# Mutations in a nanobody designed against an NlpC/P60 family protein

Target, an NlpC/P60 family protein from the Terrabacteria group: MQYLGVPYVWGGSSPRGFDCSGLVSYVFAQIGVSLPHSSYSQFGMGTPVSISQLQAGDLVFFTGASHVGIYIGGGQFIHAPHTGDVVKISSLSGYYSSNFAGGRRI

Starting nanobody, numbered sequentially along the chain: QVQLVESGGGLVRTGGSLRLSCAASGSLSGLNFMKWYRQAPGLQREWIATIINASTIKYASSVEGRFTGSRENEETVYLYLNNLEPEDTAVYYCEVLDILEGEKYWGQGTQVTVSS

Here is the predicted structure of the unmutated complex.
């Protein structure tokens, strides 16, 4: 998978390193959709989506919108978690379900 | 590994309608974007629509308001062609960009012919 293992880089928005919202903006740019490089700005975009209605491609937000990922189906999402980590797939369970702030359908 | 098959093309009179479908055989990742293109004889391939998710589809200005896309699931999308004109005659192709696998696939196309 082409993004997995890319280092988290604060302020990053390219395959050399991503932060959470940088990964989102980069992916959507490939289909001609311009999203701001800010998870808080991304949280205000599109249409709200409940956790039970998520579809692949929906944005998932955590901890008040300080963190964002892209839902990929099956209760899973791809994201750049934090400094010291890499782009990975995580499950909407445990920490992430408890801290879910909302979904957005662009 | 993945095969895309377009279907639903045919001959229709001006003002008529068709539904095109694009179905993938095999597995796509959960994060993929499907696009529709068309190519008339002697012309370059023209982008028609991008299906971002089940609810969100972008259209080229030339077809907006007449064509409607939809997505049934990760492997199947539709394009509803309404109020067809002879200028819409083309081979219609789908393309999928599988974001997680970094792969791009094209179908063989389906012919749409609009008679006056």
């Amino acid at each position: 998978m082409q993004y997995l293992g890319v280092p988290y880089v604060w302020g990053g928005s390219s395959p050399r390193g991503f932060d959470c919202s940088g990964l989102v903006s980069y992916v959507f740019a490939q289909i001609g959709v311009s999203l701001p490089h800010s998870s808080y700005s991304q949280f205000g975009m599109g249409t709200p989506v409940s956790i039970s209605q998520l579809q692949a491609g929906d944005l998932v937000f955590f901890t008040g919108a300080s963190h964002v990922g892209i839902y990929i189906g099956g209760g899973q999402f791809i994201h750049a978690p934090h400094t010291g980590d890499v782009v990975k797939i995580s499950s909407l369970s445990g920490y992430y379900s408890s801290n879910f702030a909302g979904g957005r359908r662009i | 590994q993945v095969q895309l098959v377009e279907s639903g093309g045919g001959l229709v009179r001006t003002g008529g309608s068709l539904r095109l479908s694009c179905a993938a055989s095999g597995s796509l990742s959960g994060l993929n974007f499907m696009k529709w293109y068309r190519q008339a004889p002697g012309l370059q391939r023209e982008w028609i629509a991008t299906i971002i998710n089940a609810s969100t589809i972008k259209y080229a200005s030339s077809v907006e308001g007449r064509f409607t896309g939809s997505r049934e699931n990760e492997e199947t999308v539709y394009l509803y062609l309404n109020n067809l004109e002879p200028e819409d005659t083309a081979v219609y192709y789908c393309e999928v960009l599988d974001i997680l696998e970094g792969e791009k696939y094209w179908g063989q196309g389906t012919q749409v012919t609009v008679s006056s």

All structures here, and every gain, loss or neutral effect, are computed rather than measured.

1. Gly30Arg, in CDR1, gave higher predicted affinity and became the reference. Glycine had only grazed the target's Ala56 and Ile72. Arginine packed against Ile72 and hydrogen-bonded to Gln76 and the Gly73 backbone, so its long stem and polar tip probably both helped. Nearby, the binder's Leu31 and Asn53 also gained contacts.

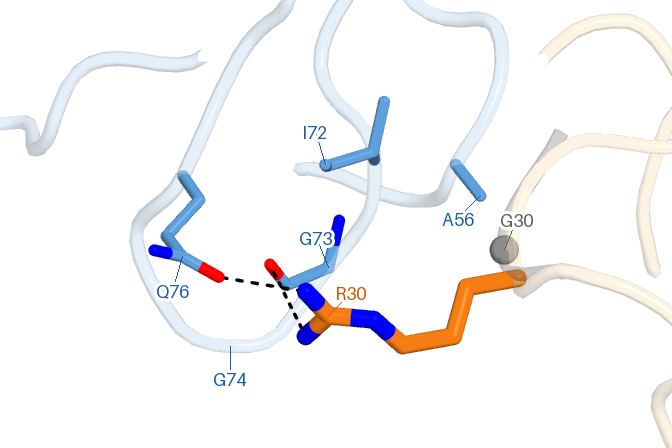
Gly30Arg near the target's Ile72, Gly73 and Gln76, with the old side chain gray, the new one orange and target residues blue. The close-ups each come from a single predicted structure, whose polar contacts are dashed; the text follows the consensus of the predictions, so the two can differ.

2. Phe33Lys, in CDR1, underperformed the reference in silico. The ring had rested on the target's helical Val27 and Ile31, whereas lysine lay against Gln30 and the binder adopted a different pose. That greasy patch seems poorly suited to a charge.

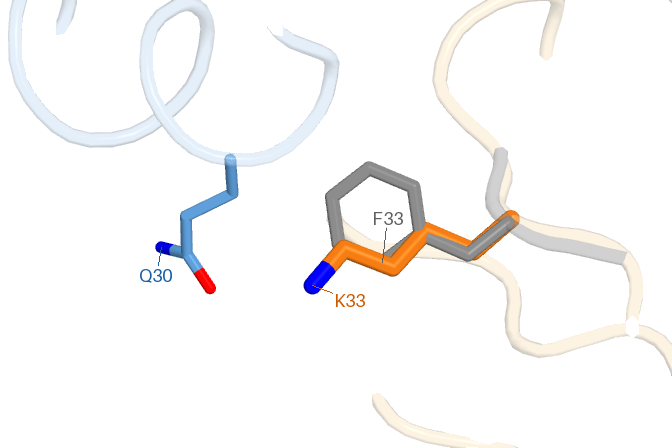
Phe33Lys by the target's Gln30, with the old binder laid onto the new pose.

3. With Asn53Arg, in CDR2, predicted affinity was far lower. Asparagine had packed on the target's Gln55 and hydrogen-bonded to the Ala56 backbone. Arginine formed a salt bridge with Asp58 but approached the like-charged Arg105, and the binder's Ala54 and Ser55 lost their backbone bonds to Gln55. Those costs apparently outweighed the ion pair.

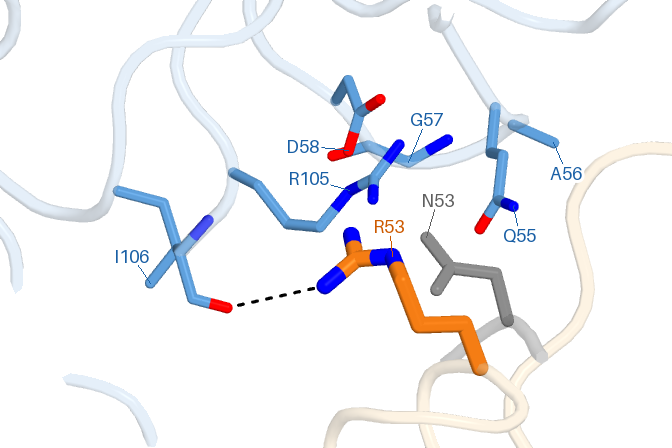
Asn53Arg among the target's Gln55, Ala56, Asp58 and Arg105.

4. Glu101Arg, in CDR3, was computed to be favorable and joined Arg30 in the reference. Both side chains only brushed the target's Gln2, so the contacts do not explain the gain.

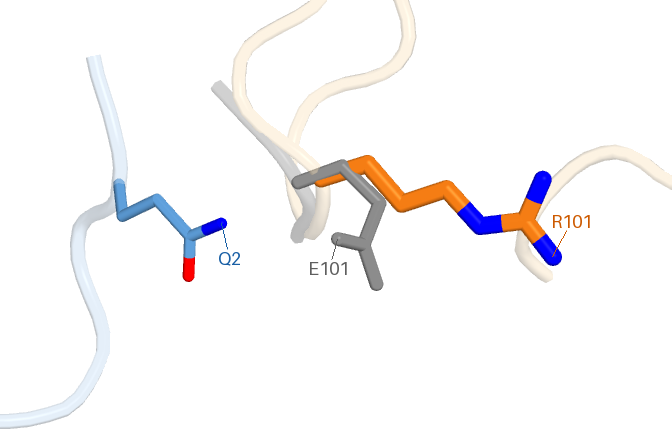
Glu101Arg beside the target's Gln2.

5. Glu103Gln, also in CDR3, left predicted affinity essentially unchanged and was not kept. Neither residue made lasting contact with the target, and this charge seemed to matter little.

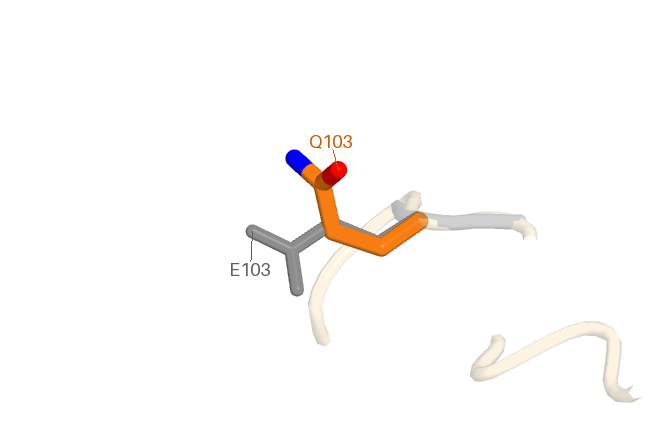
Glu103Gln, with no target residue close enough to draw.

6. Leu31Tyr, in CDR1, was computed to be strongly unfavorable. Leucine had nestled against the target's Ala56, Ile70 and Ile72; with tyrosine, the binder could not be placed reliably. A rigid, hydroxyl-bearing ring may fit this hydrophobic site poorly.

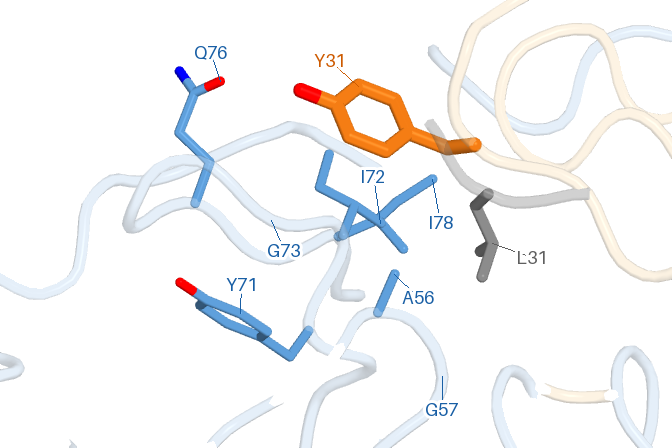
Leu31Tyr near the target's Ala56, Ile72 and Ile78.

7. Ser55Val in CDR2 and Arg101Lys in CDR3 together performed about as well as the reference in silico and were not retained. Valine still packed on the target's Arg105 but lacked serine's hydrogen bonds to it and to Gln55, and the binder's Arg30 and Ala54 also lost hydrogen bonds. Lysine, like arginine, skimmed Gln2. These contacts do not explain why the pair was tolerated.

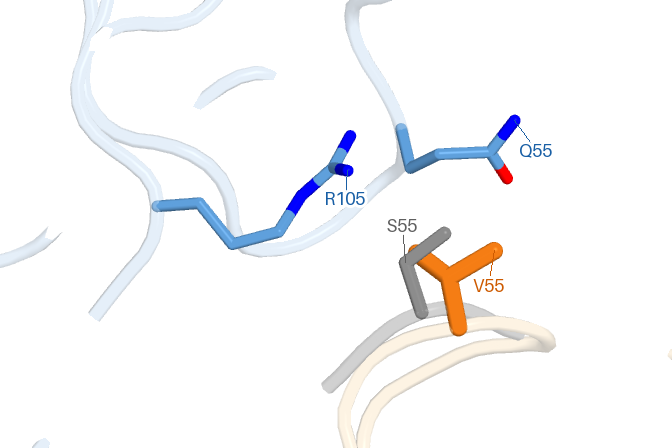
Ser55Val next to the target's Gln55 and Arg105.

8. Predicted affinity was lower with Arg101Tyr alone. Tyrosine touched the target's Met1 and Gln2 only lightly, much as arginine had touched Gln2. Taken with the glutamate and lysine results, this hints that positive charge suits the position, although no contact shows why.

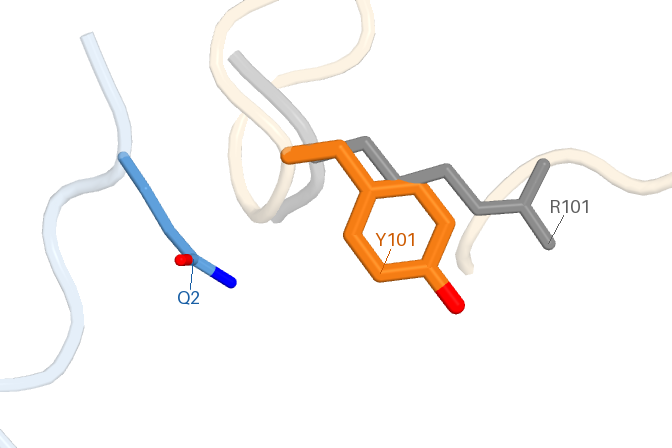
Arg101Tyr beside the target's Gln2.

9. Combining Phe33Tyr with Arg101Tyr underperformed the reference by a wide margin in silico. Tyr33 still covered the target's Val27 and Ile31, while Tyr101 had no stable contact. In CDR2, Thr50 left the target's Ile31, and Asn53 and Ala54 lost hydrogen bonds. The drop exceeded that of Arg101Tyr alone, suggesting that a hydroxyl at position 33 added a cost.

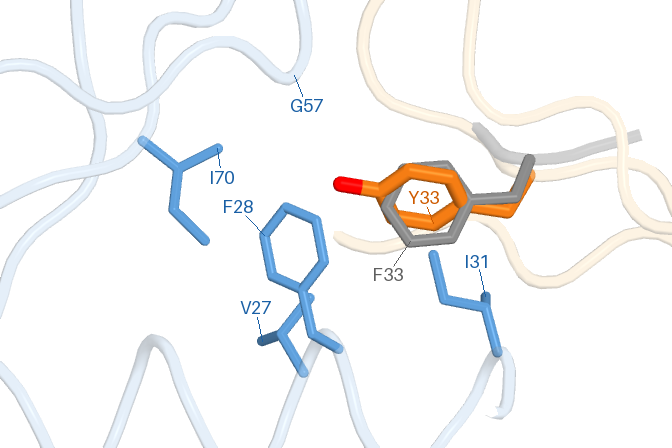
Phe33Tyr among the target's Val27, Phe28 and Ile31.

10. Asn53Tyr gave much lower predicted affinity. In this reference, asparagine hydrogen-bonded to the target's Asp58 as well as the Ala56 backbone. Tyrosine merely packed against Ala56 and Arg105, and neighboring CDR2 residues lost bonds to Gln55 and Arg105. As with arginine, bulk appeared to disturb the loop's polar network.

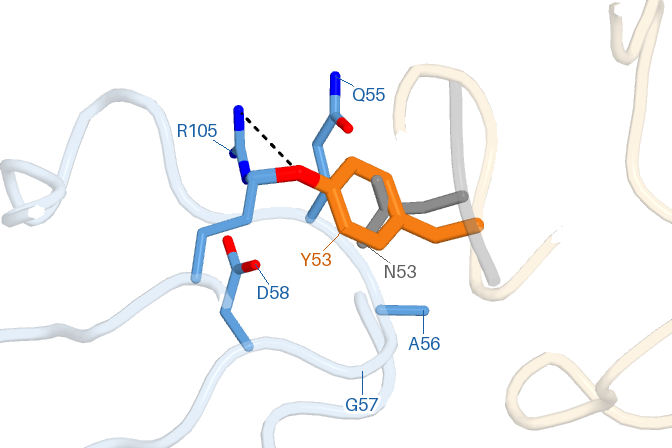
Asn53Tyr among the target's Gln55, Ala56, Asp58 and Arg105.

11. Asn53Ser was computed to be unfavorable, though less so than the larger replacements. Serine hydrogen-bonded to the target's Gln55 but no longer to Ala56 or Asp58, and the binder's Ala54 lost its bond to Gln55. Being small and polar was apparently not enough; asparagine's amide probably had the reach this site needed.

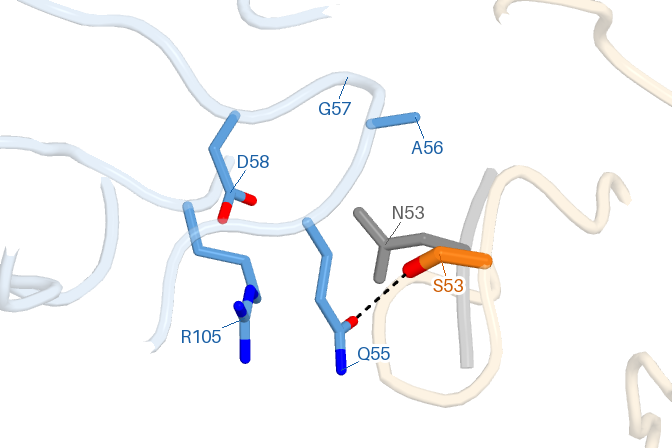
Asn53Ser near the target's Gln55, Ala56 and Asp58.

12. Leu97Ile, in CDR3, was computed to be about neutral, and leucine stayed. Packing against the target's Gln30 gave way to glancing contact with Gln30 and Ile31, suggesting that the exact fit here mattered little.

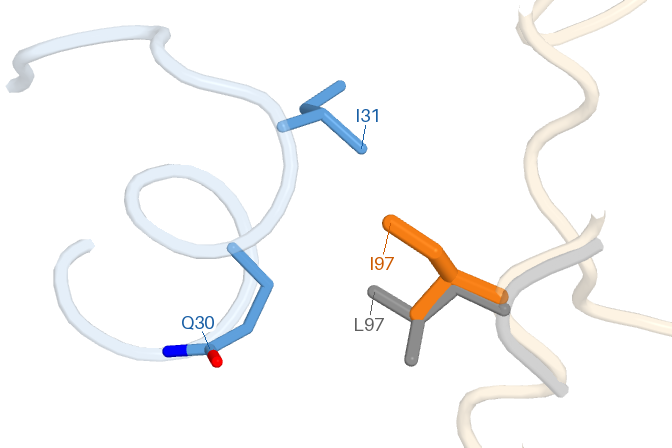
Leu97Ile by the target's Gln30 and Ile31.

13. Arg30Tyr markedly underperformed the reference in silico. Arginine's packing on the target's Ile72 and its bond to the Gly73 backbone disappeared, as did the bond from the binder's Ala54 to Gln55. Tyrosine only grazed Ala56 and Ile72, as glycine had, so size alone seemed no substitute for a flexible hydrogen-bond donor.

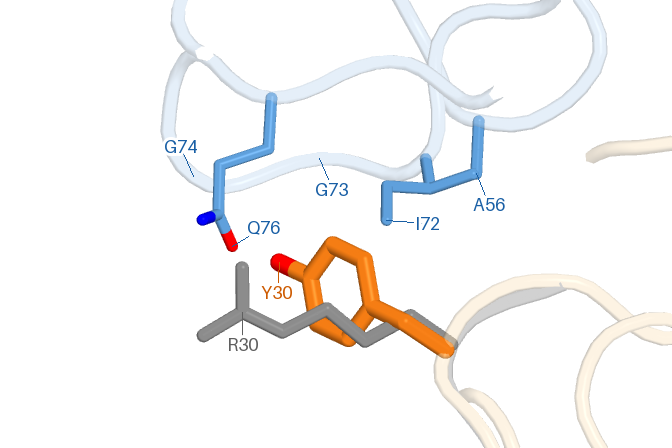
Arg30Tyr near the target's Ile72, Gly73 and Gln76.

14. Ala54Pro and Thr56Ser, both in CDR2, gave higher predicted affinity and entered the reference together. Proline, which has no backbone NH, gave up alanine's hydrogen bond to the target's Gln55. Serine preserved threonine's packing on Arg105 and added a hydrogen bond to the Ile106 backbone. That bond or a stiffer loop could have helped, but neither mutation was tested alone.

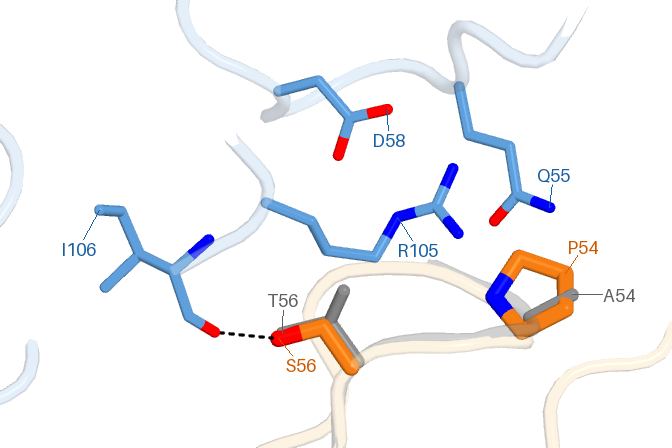
Ala54Pro and Thr56Ser near the target's Gln55, Arg105 and Ile106.

15. For Leu31Tyr paired with Leu100Phe in CDR3, predicted affinity was far lower. Tyr31 hydrogen-bonded to the target's Ala56 backbone but lacked leucine's contact with Ile70. Phe100 kept Ile72 and traded Ile78 for Leu4, Ile89 and a backbone bond to Tyr3. Despite gains elsewhere, the binder's Arg30 and Ile99 lost their packing on Ile72 and Tyr3, respectively. Tyr31 had already fared badly alone, so phenylalanine's own effect remained unclear.

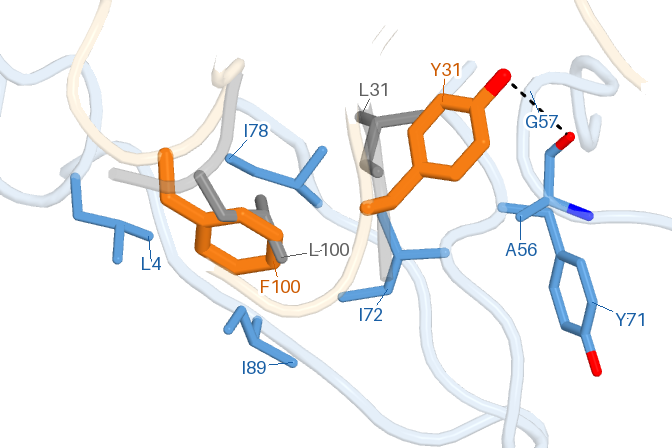
Leu31Tyr and Leu100Phe near the target's Leu4, Ala56, Ile72, Ile78 and Ile89.

16. Leu31Met with Ile52Asn in CDR2 was computed to be highly unfavorable. Methionine kept the target's Ile70 and Ile72 but shifted from Ala56 to Gly57, while asparagine gave up isoleucine's packing on the target's Ile31. The binder's Arg30 switched its backbone partner from Gly73 to Ile72, and Asn53 released Asp58. Poorer hydrophobic fit is a plausible cause, though either mutation could be responsible.

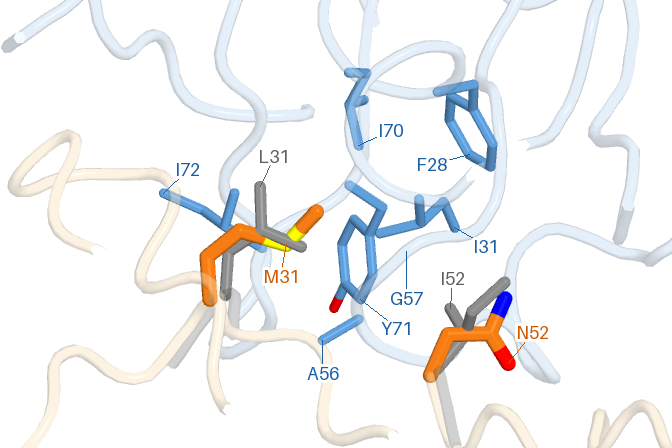
Leu31Met and Ile52Asn near the target's Ile31, Ala56, Ile70 and Ile72.

17. Arg30Leu and Leu31Arg, which swapped two CDR1 neighbors, greatly underperformed in silico. Leu30 made no persistent contact, forfeiting the bonds to the target's Gly73 and Gln76, and Arg31 retained only Ile72 of leucine's partners. The binder's Phe33 and Lys35 gained packing, while Ile99 left the target's Tyr3. The swap probably put each side chain where the other's chemistry was needed.

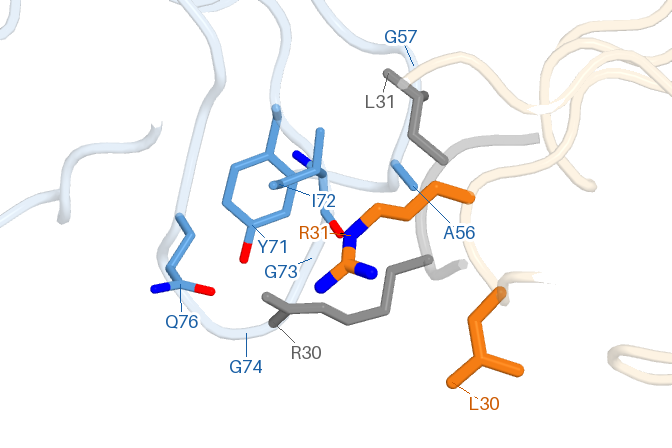
Arg30Leu and Leu31Arg near the target's Ala56, Ile72, Gly73 and Gln76.

18. Phe33Pro together with Leu97Phe gave sharply lower predicted affinity. Proline touched the target's Ile31 but no longer Val27, and the binder's Thr50 lost Ile31; Phe97 packed on Gln30 as leucine had. Removing the ring at position 33 is the likelier cause, although this pair cannot establish that.

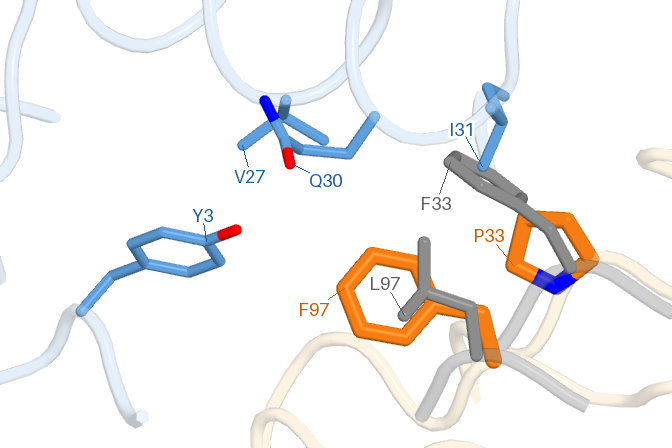
Phe33Pro and Leu97Phe near the target's Val27, Gln30 and Ile31.

The best design was the reference from trial 14, carrying Gly30Arg, Ala54Pro, Thr56Ser and Glu101Arg. It far outperformed the starting nanobody in silico, and its interface was predicted with confidence.

Final sequence: QVQLVESGGGLVRTGGSLRLSCAASGSLSRLNFMKWYRQAPGLQREWIATIINPSSIKYASSVEGRFTGSRENEETVYLYLNNLEPEDTAVYYCEVLDILRGEKYWGQGTQVTVSS

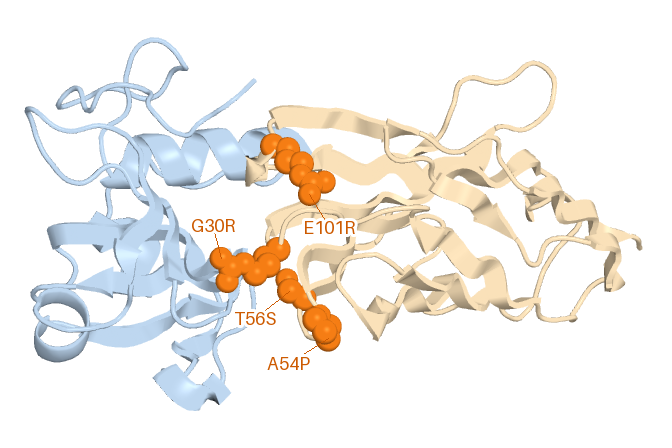
The final complex, with the target pale blue, the binder pale orange and side chains that differ from the start as orange spheres.

Against this target, the predictions favor a closely fitted hydrophobic center bordered by hydrogen bonds. The binder's Leu31 covers the target's Ala56, Ile70 and Ile72, and Phe33 covers Val27 and Ile31. Supporting contacts, less well tested, come from Thr50 and Ile52 on the target's Ile31, Ile99 on Tyr3 and Val27, and Leu100 on Ile72 and Ile78.

At the border, the predictions favor a long, flexible donor, Arg30, reaching the target's Gly73 and Gln76, and a compact amide, Asn53, linking Ala56 and Asp58. Pro54 and Ser56 are favored as a pair, and position 101 seems to prefer positive charge. Positions 97 and 103 tolerate conservative changes. The predictions disfavor tyrosine at 30, 31 or 101, polar or charged groups at 33, and either enlarging or shortening Asn53, even when the replacement offers a salt bridge.